User: What surface of the target does this binder cover?

Expert: The target is the UPF0342 protein FC84_GL001246 from Lapidilactobacillus. The binder, a nanobody, covers a mostly helical surface that includes a short loop and mixes methionines and leucines with glutamines and charged residues. Every structure and binding verdict here is computed, not measured.

User: The target sequence is: MTVNIYDNANEMADALRQLPQFTALQAAFGKMKADPIAYGMYQQMQQIQGELQQKQMSGQEVTDEDVQQLRDLGDKLMKVDMMKDLMDREREMNSVMDEINGIVTKPITDLYRG

The starting nanobody is: QVQLVESGGGLVQPGGSLRLSCAASGRDFRLYFINWVRQPPGKGLEWVSGISGFVDYTVYADSVEGRFTIIRDNDKKMVYLQMTSLKTEDTAVYYCAKDPRFLGFVSFGLESEGQGTQVTVSS

Modelled complex:
Amino acid sequence: MTVNIYDNANEMADALRQLPQFTALQAAFGKMKADPIAYGMYQQMQQIQGELQQKQMSGQEVTDEDVQQLRDLGDKLMKVDMMKDLMDREREMNSVMDEINGIVTKPITDLYRG
Amino acid sequence: QVQLVESGGGLVQPGGSLRLSCAASGRDFRLYFINWVRQPPGKGLEWVSGISGFVDYTVYADSVEGRFTIIRDNDKKMVYLQMTSLKTEDTAVYYCAKDPRFLGFVSFGLESEGQGTQVTVSS
């Protein structure tokens, strides 16, 4: 009988959707998205960060002015109470994902650590 | 690219204090969220704390909150982990690790780039 690992992965995704960490993340993101000012700043932040990462990857210099622009926007965004909550929920969800990744990859890492 | 080197570990008694250092080399250190992770004897990696590169945001695992403080000095390209009230359970190899996320999506897997620094808490 052949193992279908994708059935197990789908079951994990269903379980993930029920986690308190996921529900809290979903609620925090929904709050931010429902605030047009906060969501607009969030989108601008994501765009600027992406542009700077592309400059870094292409070998172009990321200047002090580039970083200051990102810091100024970040400072404004962090004055919105819901943004700290969102970051906290993201960290909590990442912690769960890191644990799951450790479990899933252990057979492979054990092979090389032998 | 950013490269990270850990130092400052040692042997300390329970209740003691220790400060770990994470020295960065390379360009654009300011763009990275920096994490401390640890590996207790015979166990997997465990996340400890993180600090943003360009916003005022720090975060801690429940097990260390109130005892550990993460500090960042972008001018010196350093991140520190100030540990106080150390317990035997804090015994581990400690690593610092970069994370490109800022307010973004989930990143899978903890990565350590250095050799780590050993912290041993023992009577």

Numbering is sequential along each chain, with no antibody scheme. All changes are in the binder, and each candidate is compared with the best design so far, the reference. Does G to N at position 104 reduce affinity?

Expert: No, predicted affinity stays about the same, so the start remains the reference. Glycine and asparagine both merely graze the target's E90, and the added amide seems to find no useful partner.

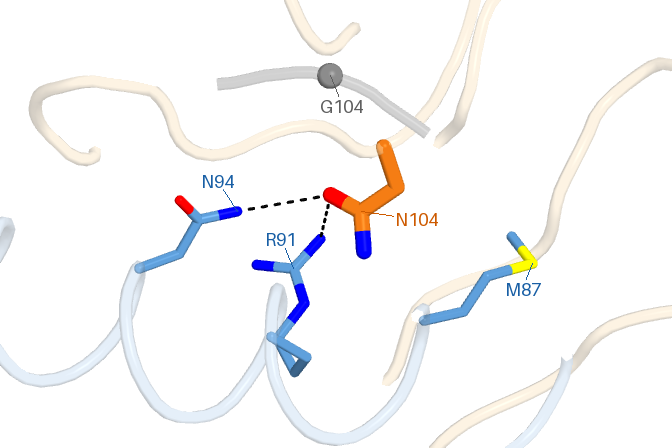
G to N at position 104 near target M87, R91 and N94, with the old binder overlaid on the new pose, the old side chain gray, the new one orange and target residues blue. In every panel, a dashed line is a polar contact in that particular model; a bond that most other predictions lack is treated as absent in the text.

User: If we introduce D to R at position 28 and Y to Q at position 57, should the binder improve?

Expert: No, expect a large decline. In the reference, D28 rests against target V62, while Y57 lies on target M78 and M87 and hydrogen-bonds to D88 and the backbone there. The candidate cannot be placed reliably. Reversing a charge or losing the ring could each be responsible.

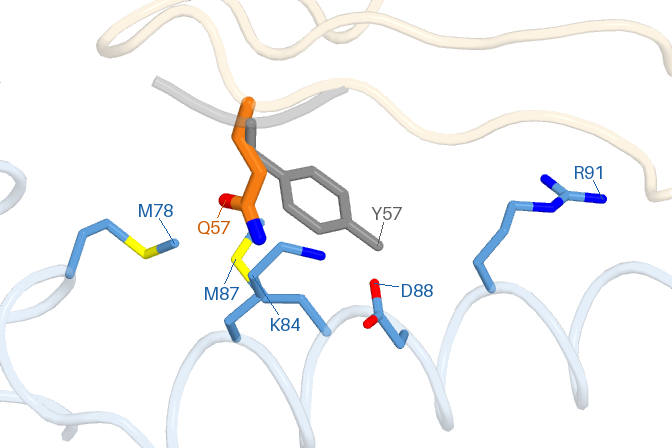
Y to Q at position 57, overlaid on the earlier pose, with target M78, K84, M87, D88 and R91.

User: Is D to L at position 28 expected to increase affinity?

Expert: No, a decrease is expected. Leucine might look a natural neighbor for the target's V62, yet no dependable pose emerges. Aspartate's polarity or its influence on loop shape may matter, though the contact with V62 doesn't explain the result.

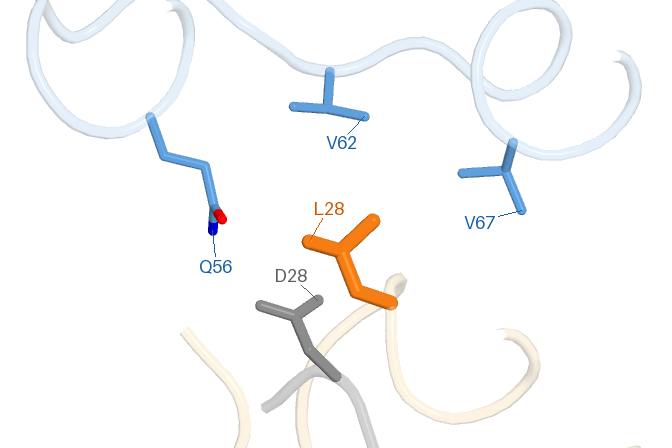
D to L at position 28, with target Q56, V62 and V67.

User: Explain whether R to N at position 101 gains or loses affinity.

Expert: It gains predicted affinity and becomes the reference. Arginine only brushes target Q49, whereas the shorter asparagine hydrogen-bonds to it, as amides readily do. The binder's F102 and F54 also gain backbone hydrogen bonds to target Q49 and R71 respectively, and binder V55 meets target D75. Together these apparently outweigh the loss of binder Y57's hydrogen bonds.

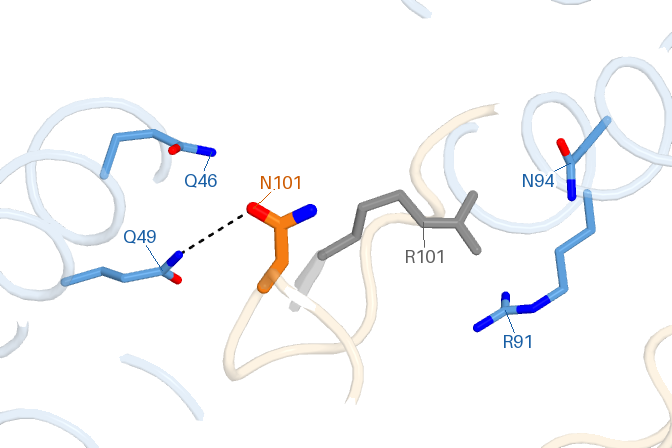
R to N at position 101, with target Q46, Q49, R91 and N94.

User: Tell me plainly whether L to F at position 31 with F to T at position 108 helps or harms binding.

Expert: It harms predicted binding badly. In the reference, L31 sits against target V62, and F108 covers target M93, N94 and M97. The candidate has no trustworthy pose. Crowding at 31 and lost nonpolar surface at 108 are both plausible, and the pair doesn't separate them.

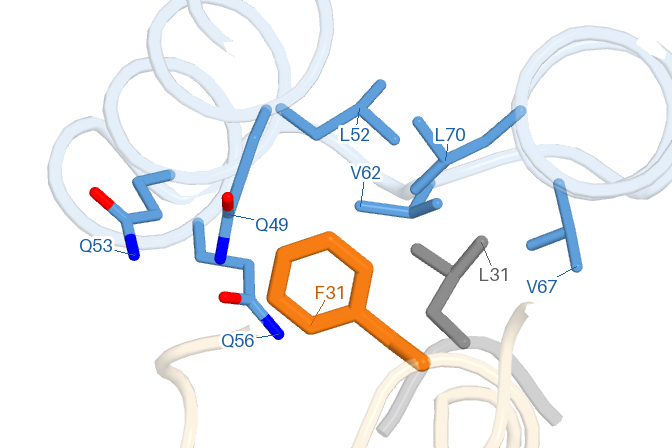
L to F at position 31, with target residues including L52, Q56, V62 and V67.

User: In your view, is V to Y at position 55 with F to L at position 102 a gain or a loss?

Expert: Seemingly a loss, going by the prediction. Tyrosine at 55 trades valine's contacts with target G74 and D75 for M78. Leucine at 102 keeps the backbone bond and contact with target Q49 but no longer reaches L52 or L70. Either change could loosen the fit, despite new contacts from binder L31 and F105.

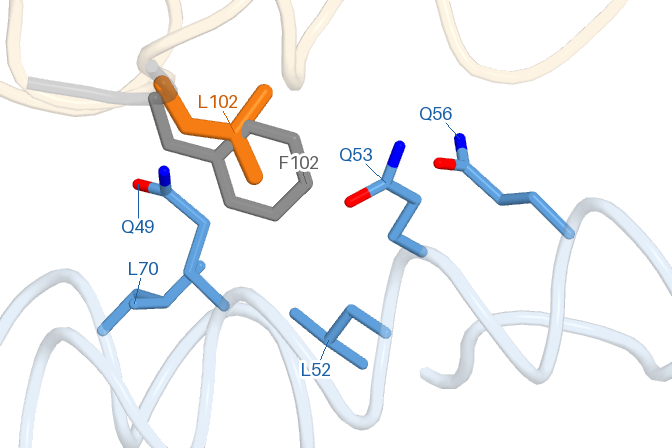
F to L at position 102, with target Q49, L52, Q53, Q56 and L70.

User: Does Y to F at position 32 with Y to T at position 57 reduce affinity?

Expert: Yes, it reduces predicted affinity. Without its hydroxyl, residue 32 loses a hydrogen bond to target Q56. The small threonine at 57 scarcely reaches target M78, where tyrosine covers both M78 and M87. Binder L110 also leaves target D98. Any of these losses may contribute.

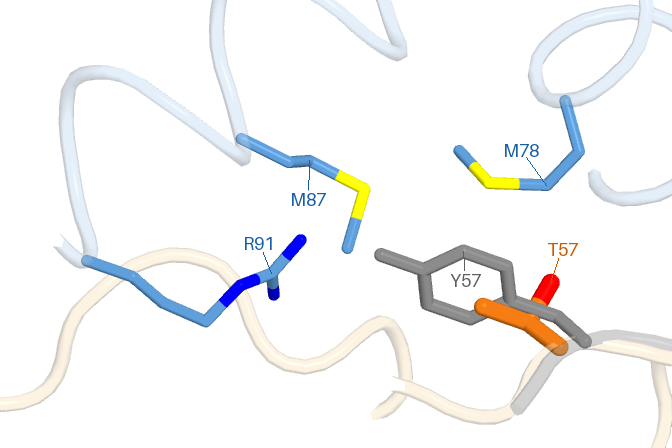
Y to T at position 57, with target M78, M87 and R91.

User: If we introduce P to V at position 100 and G to A at position 109, should we expect improvement?

Expert: No, expect no meaningful change, so the reference stands. Valine keeps proline's backbone hydrogen bond to target Q49 and adds one to Q53, while alanine gives up glycine's faint contact with target N94 and D98. Position 100 bonds through its main chain, which may explain the tolerance, although opposing effects could cancel.

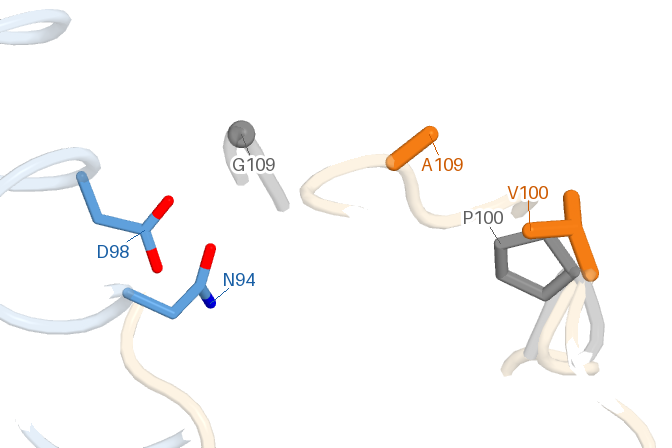
P to V at position 100 and G to A at position 109, with target N94 and D98.

User: Is F to H at position 102 expected to increase affinity?

Expert: No, a large decrease is expected. Histidine lies against target Q49 and Q53, losing phenylalanine's contacts with L52 and L70 and its backbone bond to Q49. The earlier leucine candidate also loses those two target leucines, which suggests this site needs a large nonpolar ring.

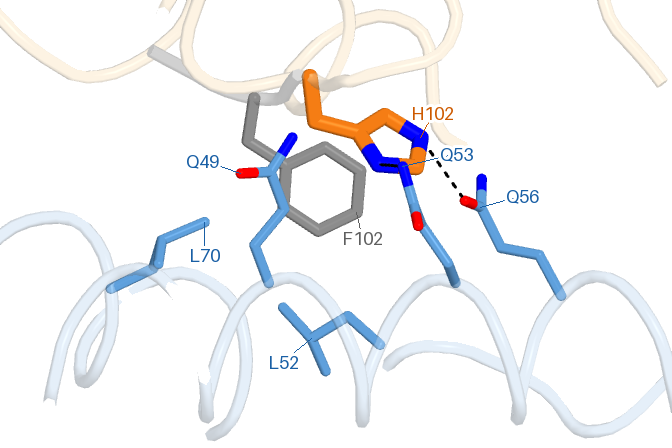
F to H at position 102, with target Q49, L52, Q53, Q56 and L70.

User: Explain whether V to G at position 106 gains or loses affinity against the reference.

Expert: It gains affinity in the prediction, and the change is carried forward. Valine leans on target R91 and N94, whereas glycine makes a backbone hydrogen bond to target E90. Removing a branched, greasy side chain from this polar patch probably lets the main chain settle into a better position.

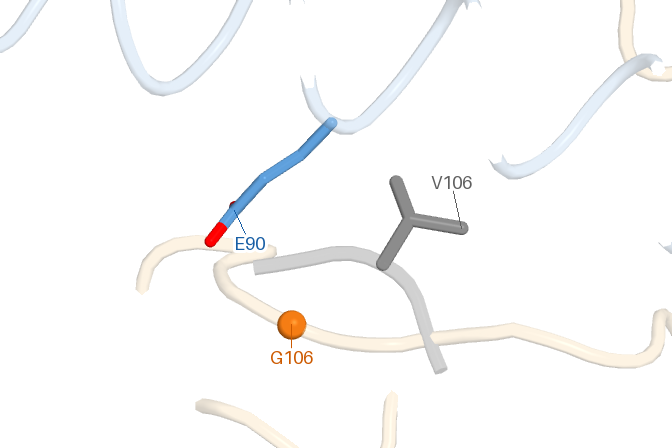
V to G at position 106 beside target E90, with the old binder overlaid on the new pose.

User: Does D to N at position 56 help or harm binding?

Expert: Neither, really, as predicted binding holds level and the reference stays. Aspartate only skirts target D75, and asparagine has no lasting contact. Removing a negative charge near another brings no evident benefit, even with a new hydrogen bond from binder Y57 to target R91.

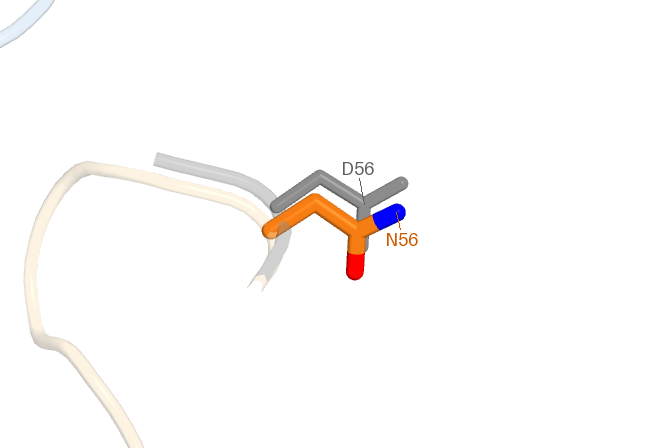
D to N at position 56, with no target residue close enough to draw.

User: Is F to E at position 54 with L to M at position 103 a gain or a loss?

Expert: A large predicted loss. Glutamate touches target V67 but forfeits phenylalanine's contact with L70 and backbone bond to R71. Methionine keeps leucine's contact with target M45 and extends to L70 and G74. A charge beside nonpolar residues is a plausible cost, but neither change is tested alone.

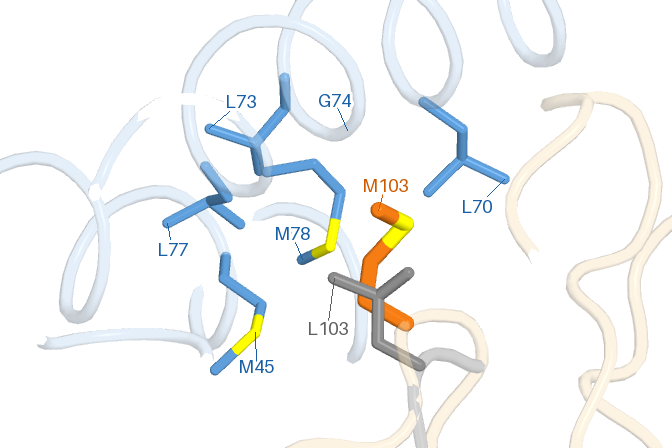
L to M at position 103, with target M45, L70, L73, G74, L77 and M78.

User: Does F to Q at position 33 reduce affinity?

Expert: Yes, computed affinity falls. Phenylalanine only grazes target R91, and glutamine holds no stable contact, so the direct contacts explain little. Binder L110 loses a backbone hydrogen bond to target D98, hinting that the ring may support the neighboring binding loop.

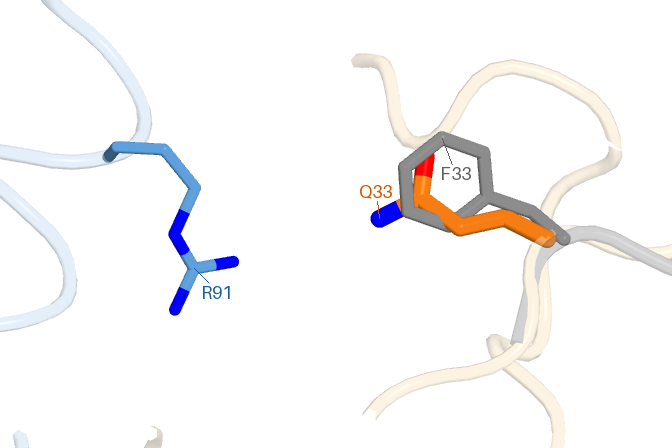
F to Q at position 33, with target R91.

User: If we introduce N to E at position 35, should the binder improve?

Expert: No, expect much the same binding, and the reference is kept. Neither residue engages the target consistently. The backbone bond from binder L110 to target D98 disappears here too, so its loss alone is unlikely to explain the decline at position 33.

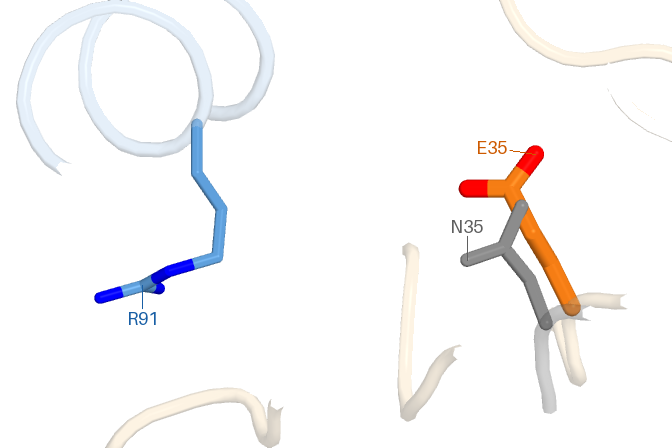
N to E at position 35, with target R91.

User: Is F to Y at position 54 expected to increase affinity?

Expert: No, a steep decrease is expected. Tyrosine retains the contact with target L70 and the backbone bond to R71, and binder D99 even gains a salt bridge to target R91. The contacts don't account for this. A polar group may be unwelcome at 54, which would also fit the glutamate candidate.

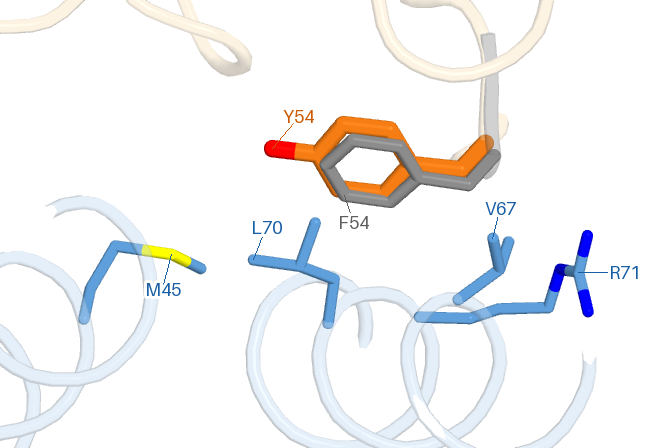
F to Y at position 54, with target M45, V67, L70 and R71.

User: Explain whether L to Q at position 31 gains or loses affinity.

Expert: It loses a great deal of predicted affinity. Leucine makes a nonpolar contact with target V62, and with glutamine the binder has no reliable placement. Taken with the earlier pair containing phenylalanine, this suggests a preference for an aliphatic side chain, though only glutamine is tested alone.

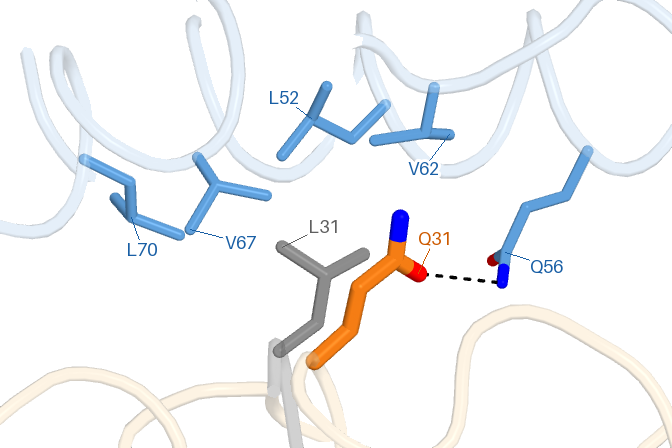
L to Q at position 31, with target L52, Q56, V62, V67 and L70.

User: Tell me plainly whether F to V at position 54 with S to Y at position 107 helps or harms binding.

Expert: It helps predicted binding, and both changes enter the reference. Valine keeps the contact with target L70 and the backbone bond to R71, and now also nestles against R71. Tyrosine replaces serine's backbone bond to target N94 with packing across N94 and M97. Binder V55 gains target R71 and M78, and binder L103 gains target L70. A compact nonpolar residue may allow closer seating while the new ring covers more surface, but neither earns the credit alone.

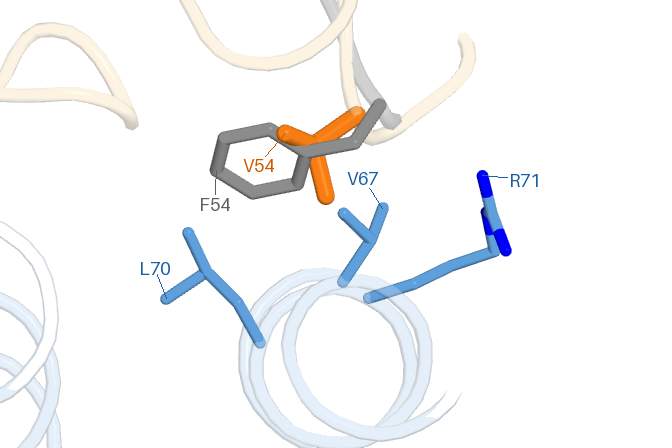
F to V at position 54, with target V67, L70 and R71.

User: In your view, is V to L at position 55 with N to G at position 101 a gain or a loss?

Expert: Seemingly a heavy loss in modelled binding. Leucine keeps target R71, G74 and D75 but loses M78. Glycine lacks asparagine's hydrogen bond to target Q49, and nearby backbone bonds rearrange. Losing that amide may unsettle the loop, although the larger residue at 55 could also contribute.

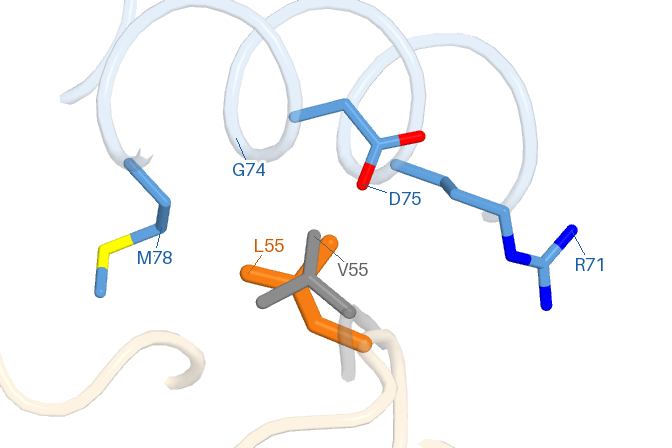
V to L at position 55, with target R71, G74, D75 and M78.

User: Does R to Y at position 27 reduce affinity?

Expert: Yes, a reduction is predicted. Arginine hydrogen-bonds to the backbone of Q60 in the target's loop, while tyrosine finds no steady partner, and binder D28 slips off target V62. Arginine's long, flexible donor side chain probably helps secure this edge.

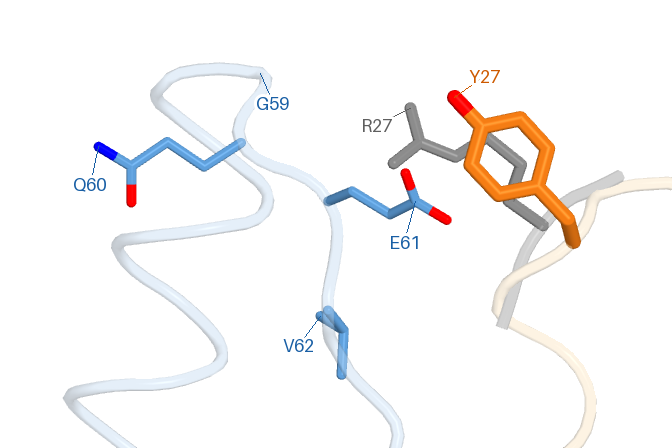
R to Y at position 27, with target G59, Q60, E61 and V62.

User: Which candidate ranks best overall?

Expert: The one combining R to N at position 101, V to G at position 106, F to V at position 54 and S to Y at position 107. Its predicted binding is far better than the start's, and its interface is modelled with confidence.

Its sequence is: QVQLVESGGGLVQPGGSLRLSCAASGRDFRLYFINWVRQPPGKGLEWVSGISGVVDYTVYADSVEGRFTIIRDNDKKMVYLQMTSLKTEDTAVYYCAKDPNFLGFGYFGLESEGQGTQVTVSS

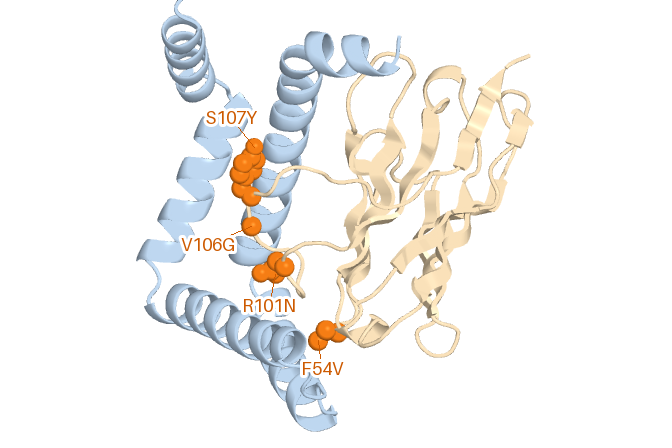
The final complex, with the target pale blue, the binder pale orange and side chains that differ from the start as orange spheres.

User: What does this target want from a binder?

Expert: The predictions favor nonpolar side chains against the helices, with well-placed hydrogen bonds around them. Binder F102 supplies a ring for target L52 and L70, and binder N101 a short amide for target Q49. Binder L103 and F105 lie on the patch around target M45, though neither is tested alone. Glycine is favored at 106, where the backbone bonds to target E90. With less certainty, because the changes come in pairs, the predictions favor compact valines at 54 and 55 along target L70 to M78, and tyrosines at 57 and 107 over target methionines.

Around the target's loop, they favor keeping the binder's R27 as a hydrogen-bond donor, D28 as a small polar residue and L31 as an aliphatic contact. They also favor the ring of binder F33, despite its slight contact. The changes tried at binder positions 35, 56 and 104, and at 100 and 109 together, make little difference.

What the predictions disfavor most clearly is added polarity at the binder's nonpolar contacts: glutamine at 31, histidine at 102, or even one extra hydroxyl at 54.